The target was the Lysozyme inhibitor LprI-like N-terminal domain-containing protein from Chromobacteriaceae.

Target sequence: MKSCLLALLALFASHAALAEDDPCQNANSTLEINDCKQKQFDARDKALNGRYRELLKKLRADEAQSGAKDKPSALLIQAQRKWIAFRDADCNTKYQIYIDGSIRNAVFLDCKIERTEQRLKELDPKLW

Starting minibinder sequence: SKLERIISALEYFIRVLRPHIKDFEAEGGNTVDPEDFEIFKEEAKVFGIEDPTEEQYLAAKIAYFMKKLQERVMFFLNSLKDELQ

Structure prediction before any mutation:
């Protein structure tokens, strides 16, 4: 149920090109830094949901003629739920390490961005 | 000045909320998207809900939107608190 909105929209996956300028490096305050990183995470998360939905459609089409007892689409649904839980727990560990500092939110968001970018690569439908 | 910092914080708050509201509207708002409802049904079955209703789908969609909105407000308040210190 929490993932239904994650399933709605494909957004542009981030291109593989690395940005020379980190737009968040130009921020002048904690508020601006956190806003910038939040936007980066939102874009990656939206793209991940779109890619997950595309992969799910592909797996359902492929498995329609399969005799597999454990359907890959059902396994992916479980894997993605567990992966989201892992991402949140792992990144919250980093948040708590920095709980007494103003950078705690930036560290948390950086962790989620990095994890989500890695997952985007793992769910590339061409690999499945 | 303190007033200028408060005005900047309010502009930040509006910037946080506007994209979230636009995404909800782009996803059909409080309406049933047939493709999304099919995915919701598939996910529900995996977690033991065999025949979810459209009302359950809409409730989950709205709850998710409200949870995301609450998270953004909390990040805003935490960022503002840090900024004003």
């Amino acid at each position: 149920m929490k993932s239904c909105l994650l399933a709605l929209l494909a957004l542009f996956a981030s291109h593989a090109a690395l940005a020379e300028d980190d737009p968040c490096q130009n921020a002048n305050s904690t508020l601006e830094i956190n806003d910038c990183k939040q936007k980066q995470f939102d874009a990656r998360d939206k793209a991940l949901n779109g890619r997950y939905r595309e992969l799910l459609k592909k797996l359902r089409a492929d498995e329609a003629q399969s005799g597999a007892k454990d359907k890959p689409s059902a396994l992916l649904i479980q894997a993605q739920r567990k992966w989201i839980a892992f991402r949140d727990a792992d990144c919250n560990t980093k948040y708590q390490i920095y709980i007494d500092g103003s950078i705690r939110n930036a560290v948390f968001l950086d962790c989620k961005i990095e994890r989500t970018e890695q997952r985007l690569k793992e769910l590339d439908p061409k690999l499945w | 000045s303190k007033l200028e910092r408060i005005i900047s914080a309010l502009e930040y708050f509006i910037r946080v909320l506007r994209p979230h509201i636009k995404d909800f509207e782009a996803e059909g708002g409080n309406t049933v998207d047939p493709e999304d409802f099919e995915i919701f049904k598939e996910e529900a079955k995996v977690f033991g809900i065999e025949d979810p209703t459209e009302e359950q789908y809409l409730a989950a969609k709205i709850a998710y939107f409200m949870k995301k909105l609450q998270e953004r407000v909390m990040f805003f308040l935490n960022s503002l608190k840090d900024e004003l210190q």

All structures and shifts in binding described here were computed, and none was checked by experiment.

The first variant, S8E/K67S/N78D, ranked level with the starting design and was set aside. On binder helix 3, Asn78 had only grazed target Arg104 and Asn105, whereas Asp78, in a shifted pose, hydrogen-bonded to Tyr95 and Asn105 and formed a salt bridge with Arg104. Binder positions 8 and 67 made no lasting contact.

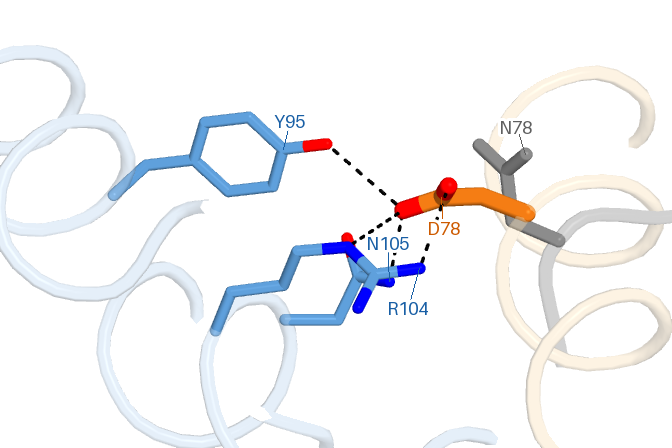
N78D with target Tyr95, Arg104 and Asn105, showing the old side chain in gray, the new in orange and target residues in blue. The close-ups each come from a single predicted structure, whose polar contacts are dashed; the text follows the consensus of the predictions, so the two can differ.

With F75I/N78Q, predicted affinity rose, and this variant became the parent sequence. Binder Phe75 had rested against target Asn105 and Phe108; after a shift in pose, Ile75 lay against Asn34, Asn105 and Leu109. Binder Gln78 hydrogen-bonded to target Tyr95 and Asn105, perhaps through its longer reach, and binder Glu71 gained a salt bridge to target Lys112. Neither edit could be credited alone.

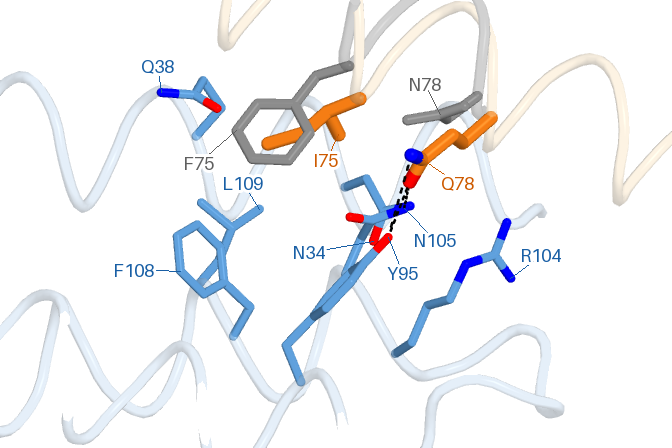
F75I/N78Q among target Asn34, Tyr95, Asn105, Phe108 and Leu109.

E42F, on helix 2, left predicted affinity about the same and was not kept. The salt bridge to target Arg60 gave way to ring packing against Arg60, Ser73 and Ile77, possibly an even trade.

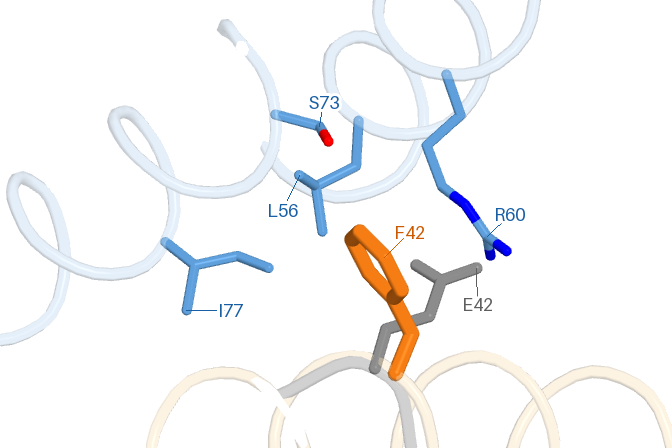
E42F near target Arg60, Ser73 and Ile77.

Q78D ranked alongside the parent sequence, which stood. Aspartate preserved the hydrogen bonds to target Tyr95 and Asn105 and added a salt bridge to Arg104, whose benefit may have been offset by the cost of desolvating a charge.

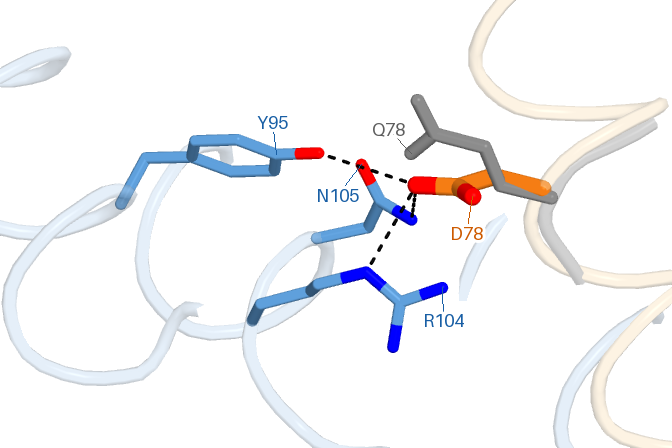
Q78D with target Tyr95, Arg104 and Asn105.

V16A, on helix 1, was expected to enhance affinity and was carried forward. Valine had packed against target Asp35, which alanine hardly reached, so the contacts did not explain the gain. Alanine's greater helix propensity may have contributed.

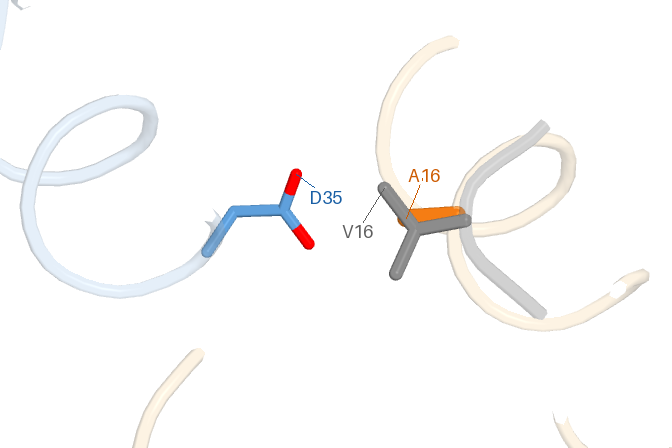
V16A beside target Asp35.

I39E/E83L ranked worse and was dropped. Binder Ile39 had leaned on target Arg53; Glu39 instead paired with target Arg60, which lost its bridge to binder Glu42. On helix 3, Leu83 gave up the packing and hydrogen bond that Glu83 had made with target Leu31 and its backbone. Either change could have been responsible.

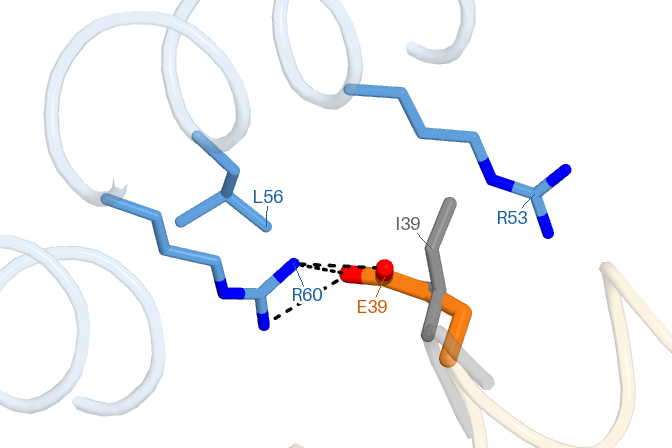
I39E near target Arg53, Leu56 and Arg60.

Predicted affinity fell sharply with E43R, which was rejected. Glu43, on binder helix 2, had hydrogen-bonded to target Tyr52 and packed against Ile77. The variant could not be placed reliably, but a long cation plausibly suited a site near target Arg53 and Arg81 poorly.

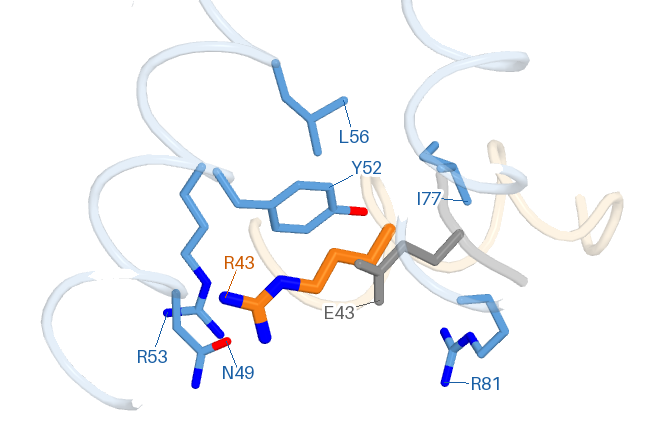
E43R overlaid on the earlier design's pose, with target Tyr52, Arg53, Ile77 and Arg81.

D36Y/E43I/Y64Q/I75S ranked far worse and was discarded. No dependable pose emerged. In the parent sequence, binder Asp36 had paired with target Arg53, binder Glu43 and Tyr64 had hydrogen-bonded to target Tyr52 and Asp45 respectively, and binder Ile75 had supplied nonpolar packing. The damage could not be traced to one edit.

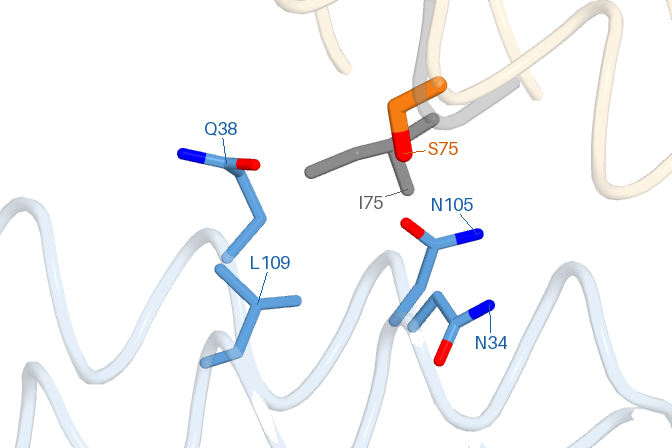
I75S overlaid on the earlier design's pose, with target Asn34, Gln38, Asn105 and Leu109.

V46Y/E71W/L80M was expected to reduce affinity greatly and was not adopted. Val46, on binder helix 2, had nestled among target Ala74, Ile77 and Gln78. Tyr46 reached only Ile77, which binder Phe47 no longer touched, suggesting that the ring was too bulky. Binder Trp71 stayed against target Phe108 but lost the Lys112 bridge, and binder Met80 lacked leucine's faint contact with target Leu31.

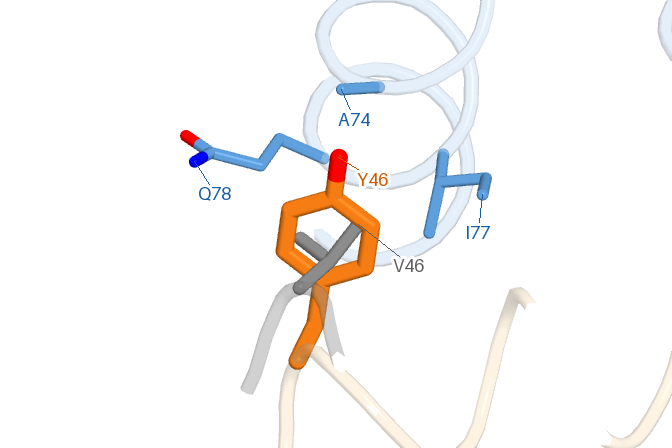
V46Y with target Ala74, Ile77 and Gln78.

I75T lowered predicted affinity, so isoleucine stayed. Threonine retained packing against target Asn105 but not Asn34 or Leu109, and binder Glu71 parted from target Phe108 and Lys112. This site apparently preferred a larger, more hydrophobic side chain.

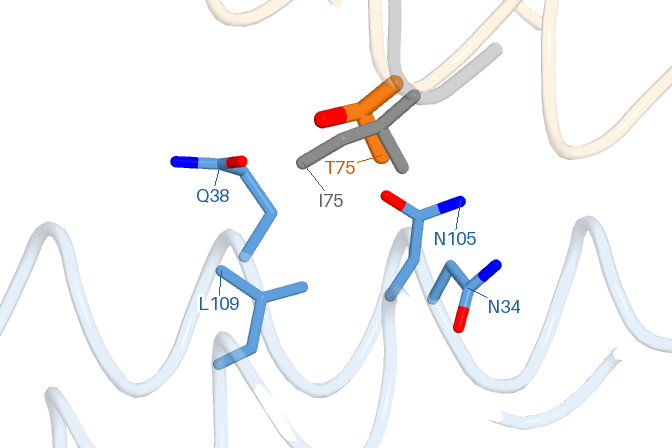
I75T among target Asn34, Gln38, Asn105 and Leu109.

Y12H/A16S/Y64K/D82N ranked far below the parent sequence and was dropped. Binder His12 kept tyrosine's hydrogen bond to target Asp35 but not its packing, while binder Ser16 remained marginal. Binder Lys64 lost the hydrogen bond to target Asp45. Near the end of helix 3, neutral Asn82 bonded to the backbone of target Ser102 but forfeited the salt bridge to Arg104. Any of these losses may have mattered.

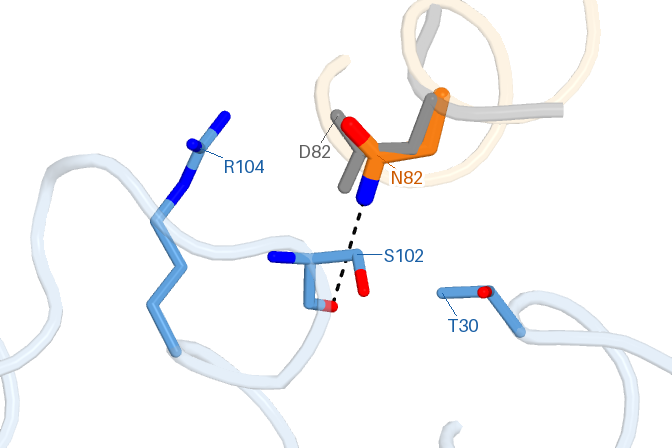
D82N near target Thr30, Ser102 and Arg104.

For Y12R/E71M/D82I, predicted affinity fell steeply, and the parent sequence was retained. Binder Arg12 left target Asp35 and merely brushed Glu32, binder Met71 lost target Phe108 and Lys112, and binder Ile82 packed against target Thr30 and Ser102 without bridging to Arg104. Removing acidic partners for the target's basic residues was a plausible cause, though not isolated.

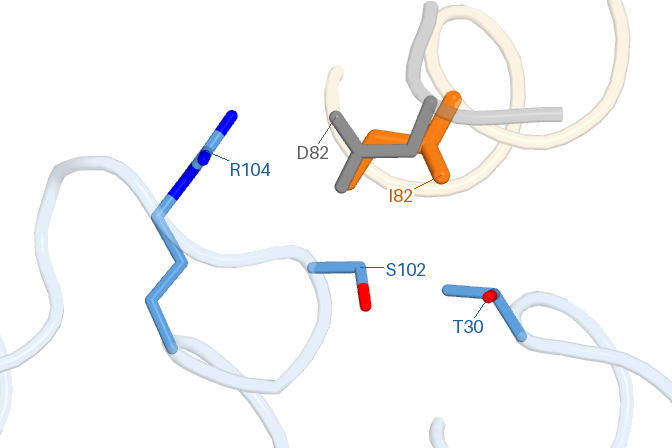
D82I with target Thr30, Ser102 and Arg104.

E35D/E42L made little difference to the ranking and was not kept. The shorter Asp35 on binder helix 2 lost the salt bridge to target Lys57, while binder Leu42 packed against target Arg60 and Ile77 with no charge pairing. Neither bridge seemed essential.

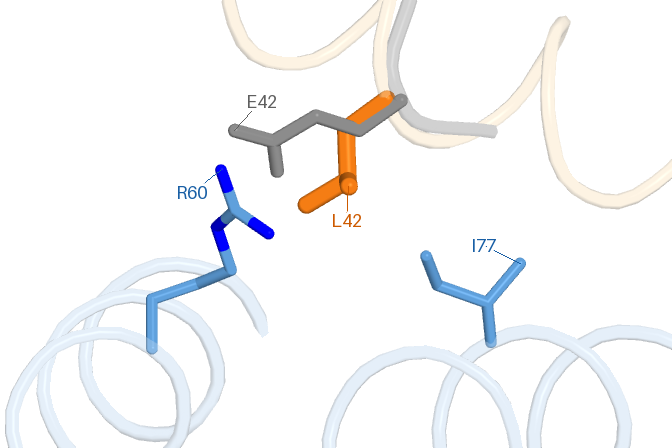
E42L beside target Arg60 and Ile77.

Y12F/H20F/E42L ranked better and became the parent sequence. Binder Phe12 lost the hydrogen bond to target Asp35 but lay against both Glu32 and Asp35. Binder position 20 had no persistent contact before or after, Leu42 rested on target Arg60, and binder Phe47 gained contact with target Gln78. The preceding variant hinted that the helix 1 edits mattered more, without separating them.

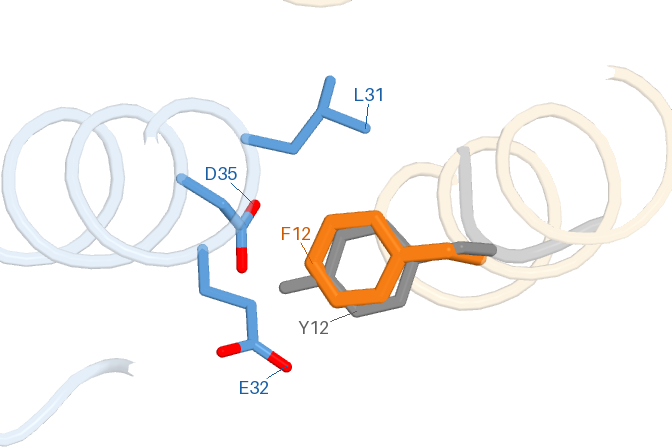
Y12F near target Leu31, Glu32 and Asp35.

Predicted affinity held steady with D23H/I39E, which was set aside. Binder His23 lost a slight contact with target Lys46, and binder Glu39 packed against target Arg53 as isoleucine had. New packing elsewhere may have balanced the loss of binder Phe12's contacts and binder Asp36's salt bridge.

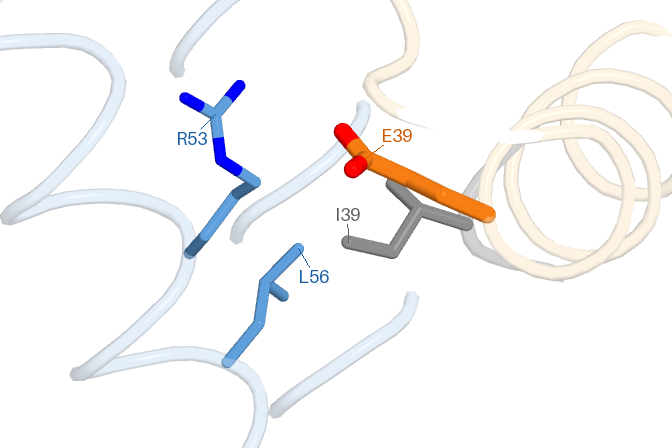
I39E with target Arg53 and Leu56.

K22E/E27D/Y64K/S79D raised predicted affinity and was carried forward. Binder Asp27 formed a salt bridge with target Lys46, which glutamate had only skimmed. Binder Asp79 kept serine's contacts with target Thr30, Leu31 and Asn34 and added a hydrogen bond to Asn105. Binder position 22 stayed out of contact, and Lys64 again lost the bond to target Asp45. The new aspartates offered a likely explanation, but neither was tested alone.

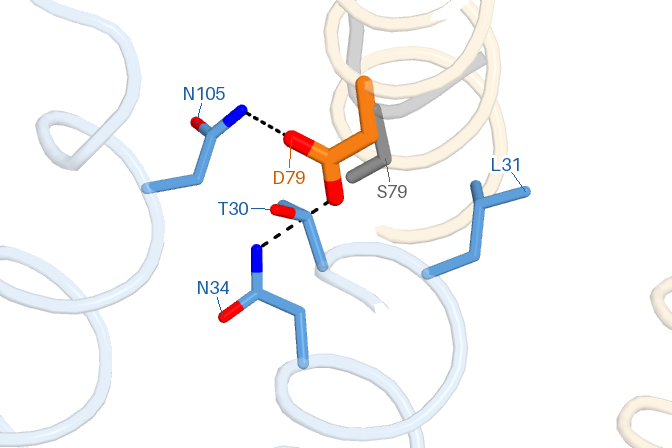
S79D among target Thr30, Leu31, Asn34 and Asn105.

A16K was expected to leave affinity essentially unchanged, and alanine stayed. Lysine packed against target Asp35, which alanine had scarcely met, while binder Arg72 lost its hydrogen bond to target Gln38. Tolerance of this long, helix-friendly residue suggested that small size alone had not explained V16A.

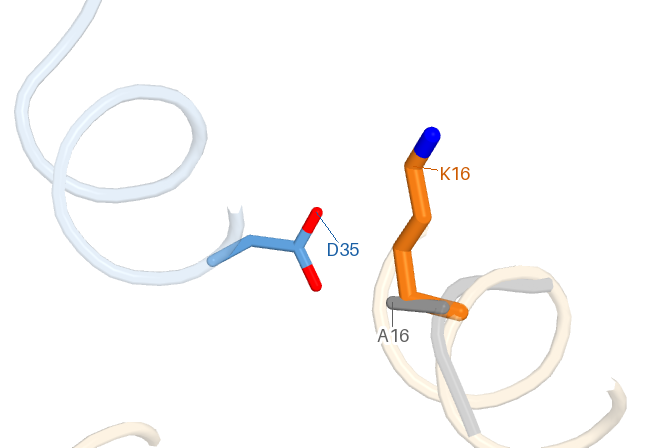
A16K beside target Asp35.

The reversion L42E tied roughly with the parent sequence and was not adopted. Glutamate kept the packing against target Arg60 and restored the salt bridge, which again appeared to add little.

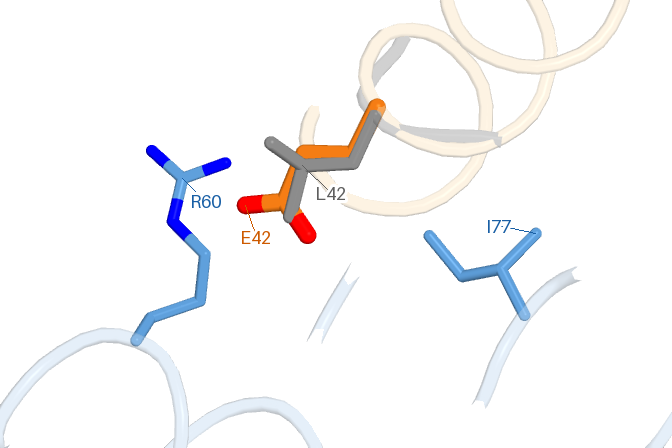
L42E with target Arg60 and Ile77.

The best design overall was the K22E/E27D/Y64K/S79D variant, which also carried Y12F/V16A/H20F/E42L/F75I/N78Q. It ranked far better than the start, with a confidently predicted interface.

Final sequence: SKLERIISALEFFIRALRPFIEDFEADGGNTVDPEDFEIFKLEAKVFGIEDPTEEQYLAAKIAKFMKKLQERVMIFLQDLKDELQ

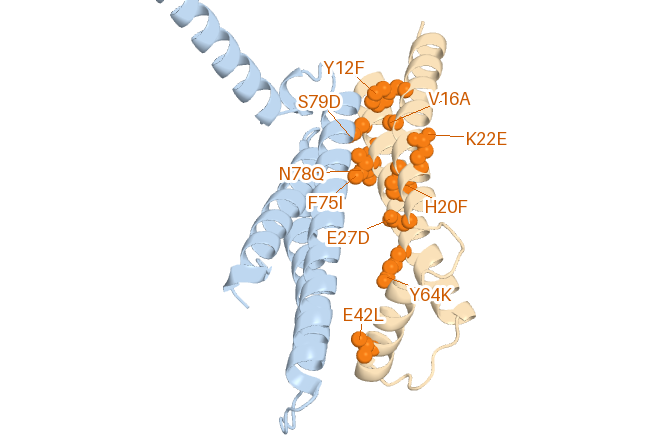
The final complex, with the target in pale blue, the binder in pale orange and side chains that differ from the start as orange spheres.

The predictions favored a binder with compact nonpolar contacts surrounded by polar, mostly acidic ones. On helix 2, this meant Glu43 against target Tyr52, and modestly sized Val46 with aromatic Phe47 around target Ile77. On helix 3, it meant hydrophobic Ile75 against target Leu109, hydrogen-bonding side chains at 78 and 79 for target Tyr95, Asn105 and Asn34, and acids at 71 and 82 for target Lys112 and Arg104. Binder Lys68 and Arg72 complemented the target's acidic Asp45, Asp35 and Asp42. On helix 1, the favored design had an aromatic ring at 12, a helix-forming residue at 16 and Asp27 facing target Lys46.

Binder position 42 accepted glutamate, leucine or phenylalanine. The clearest changes to avoid were arginine at 43 and threonine at 75. Bulk at 46 and loss of the acids at 71 and 82 were also disfavored, though only in combination with other edits.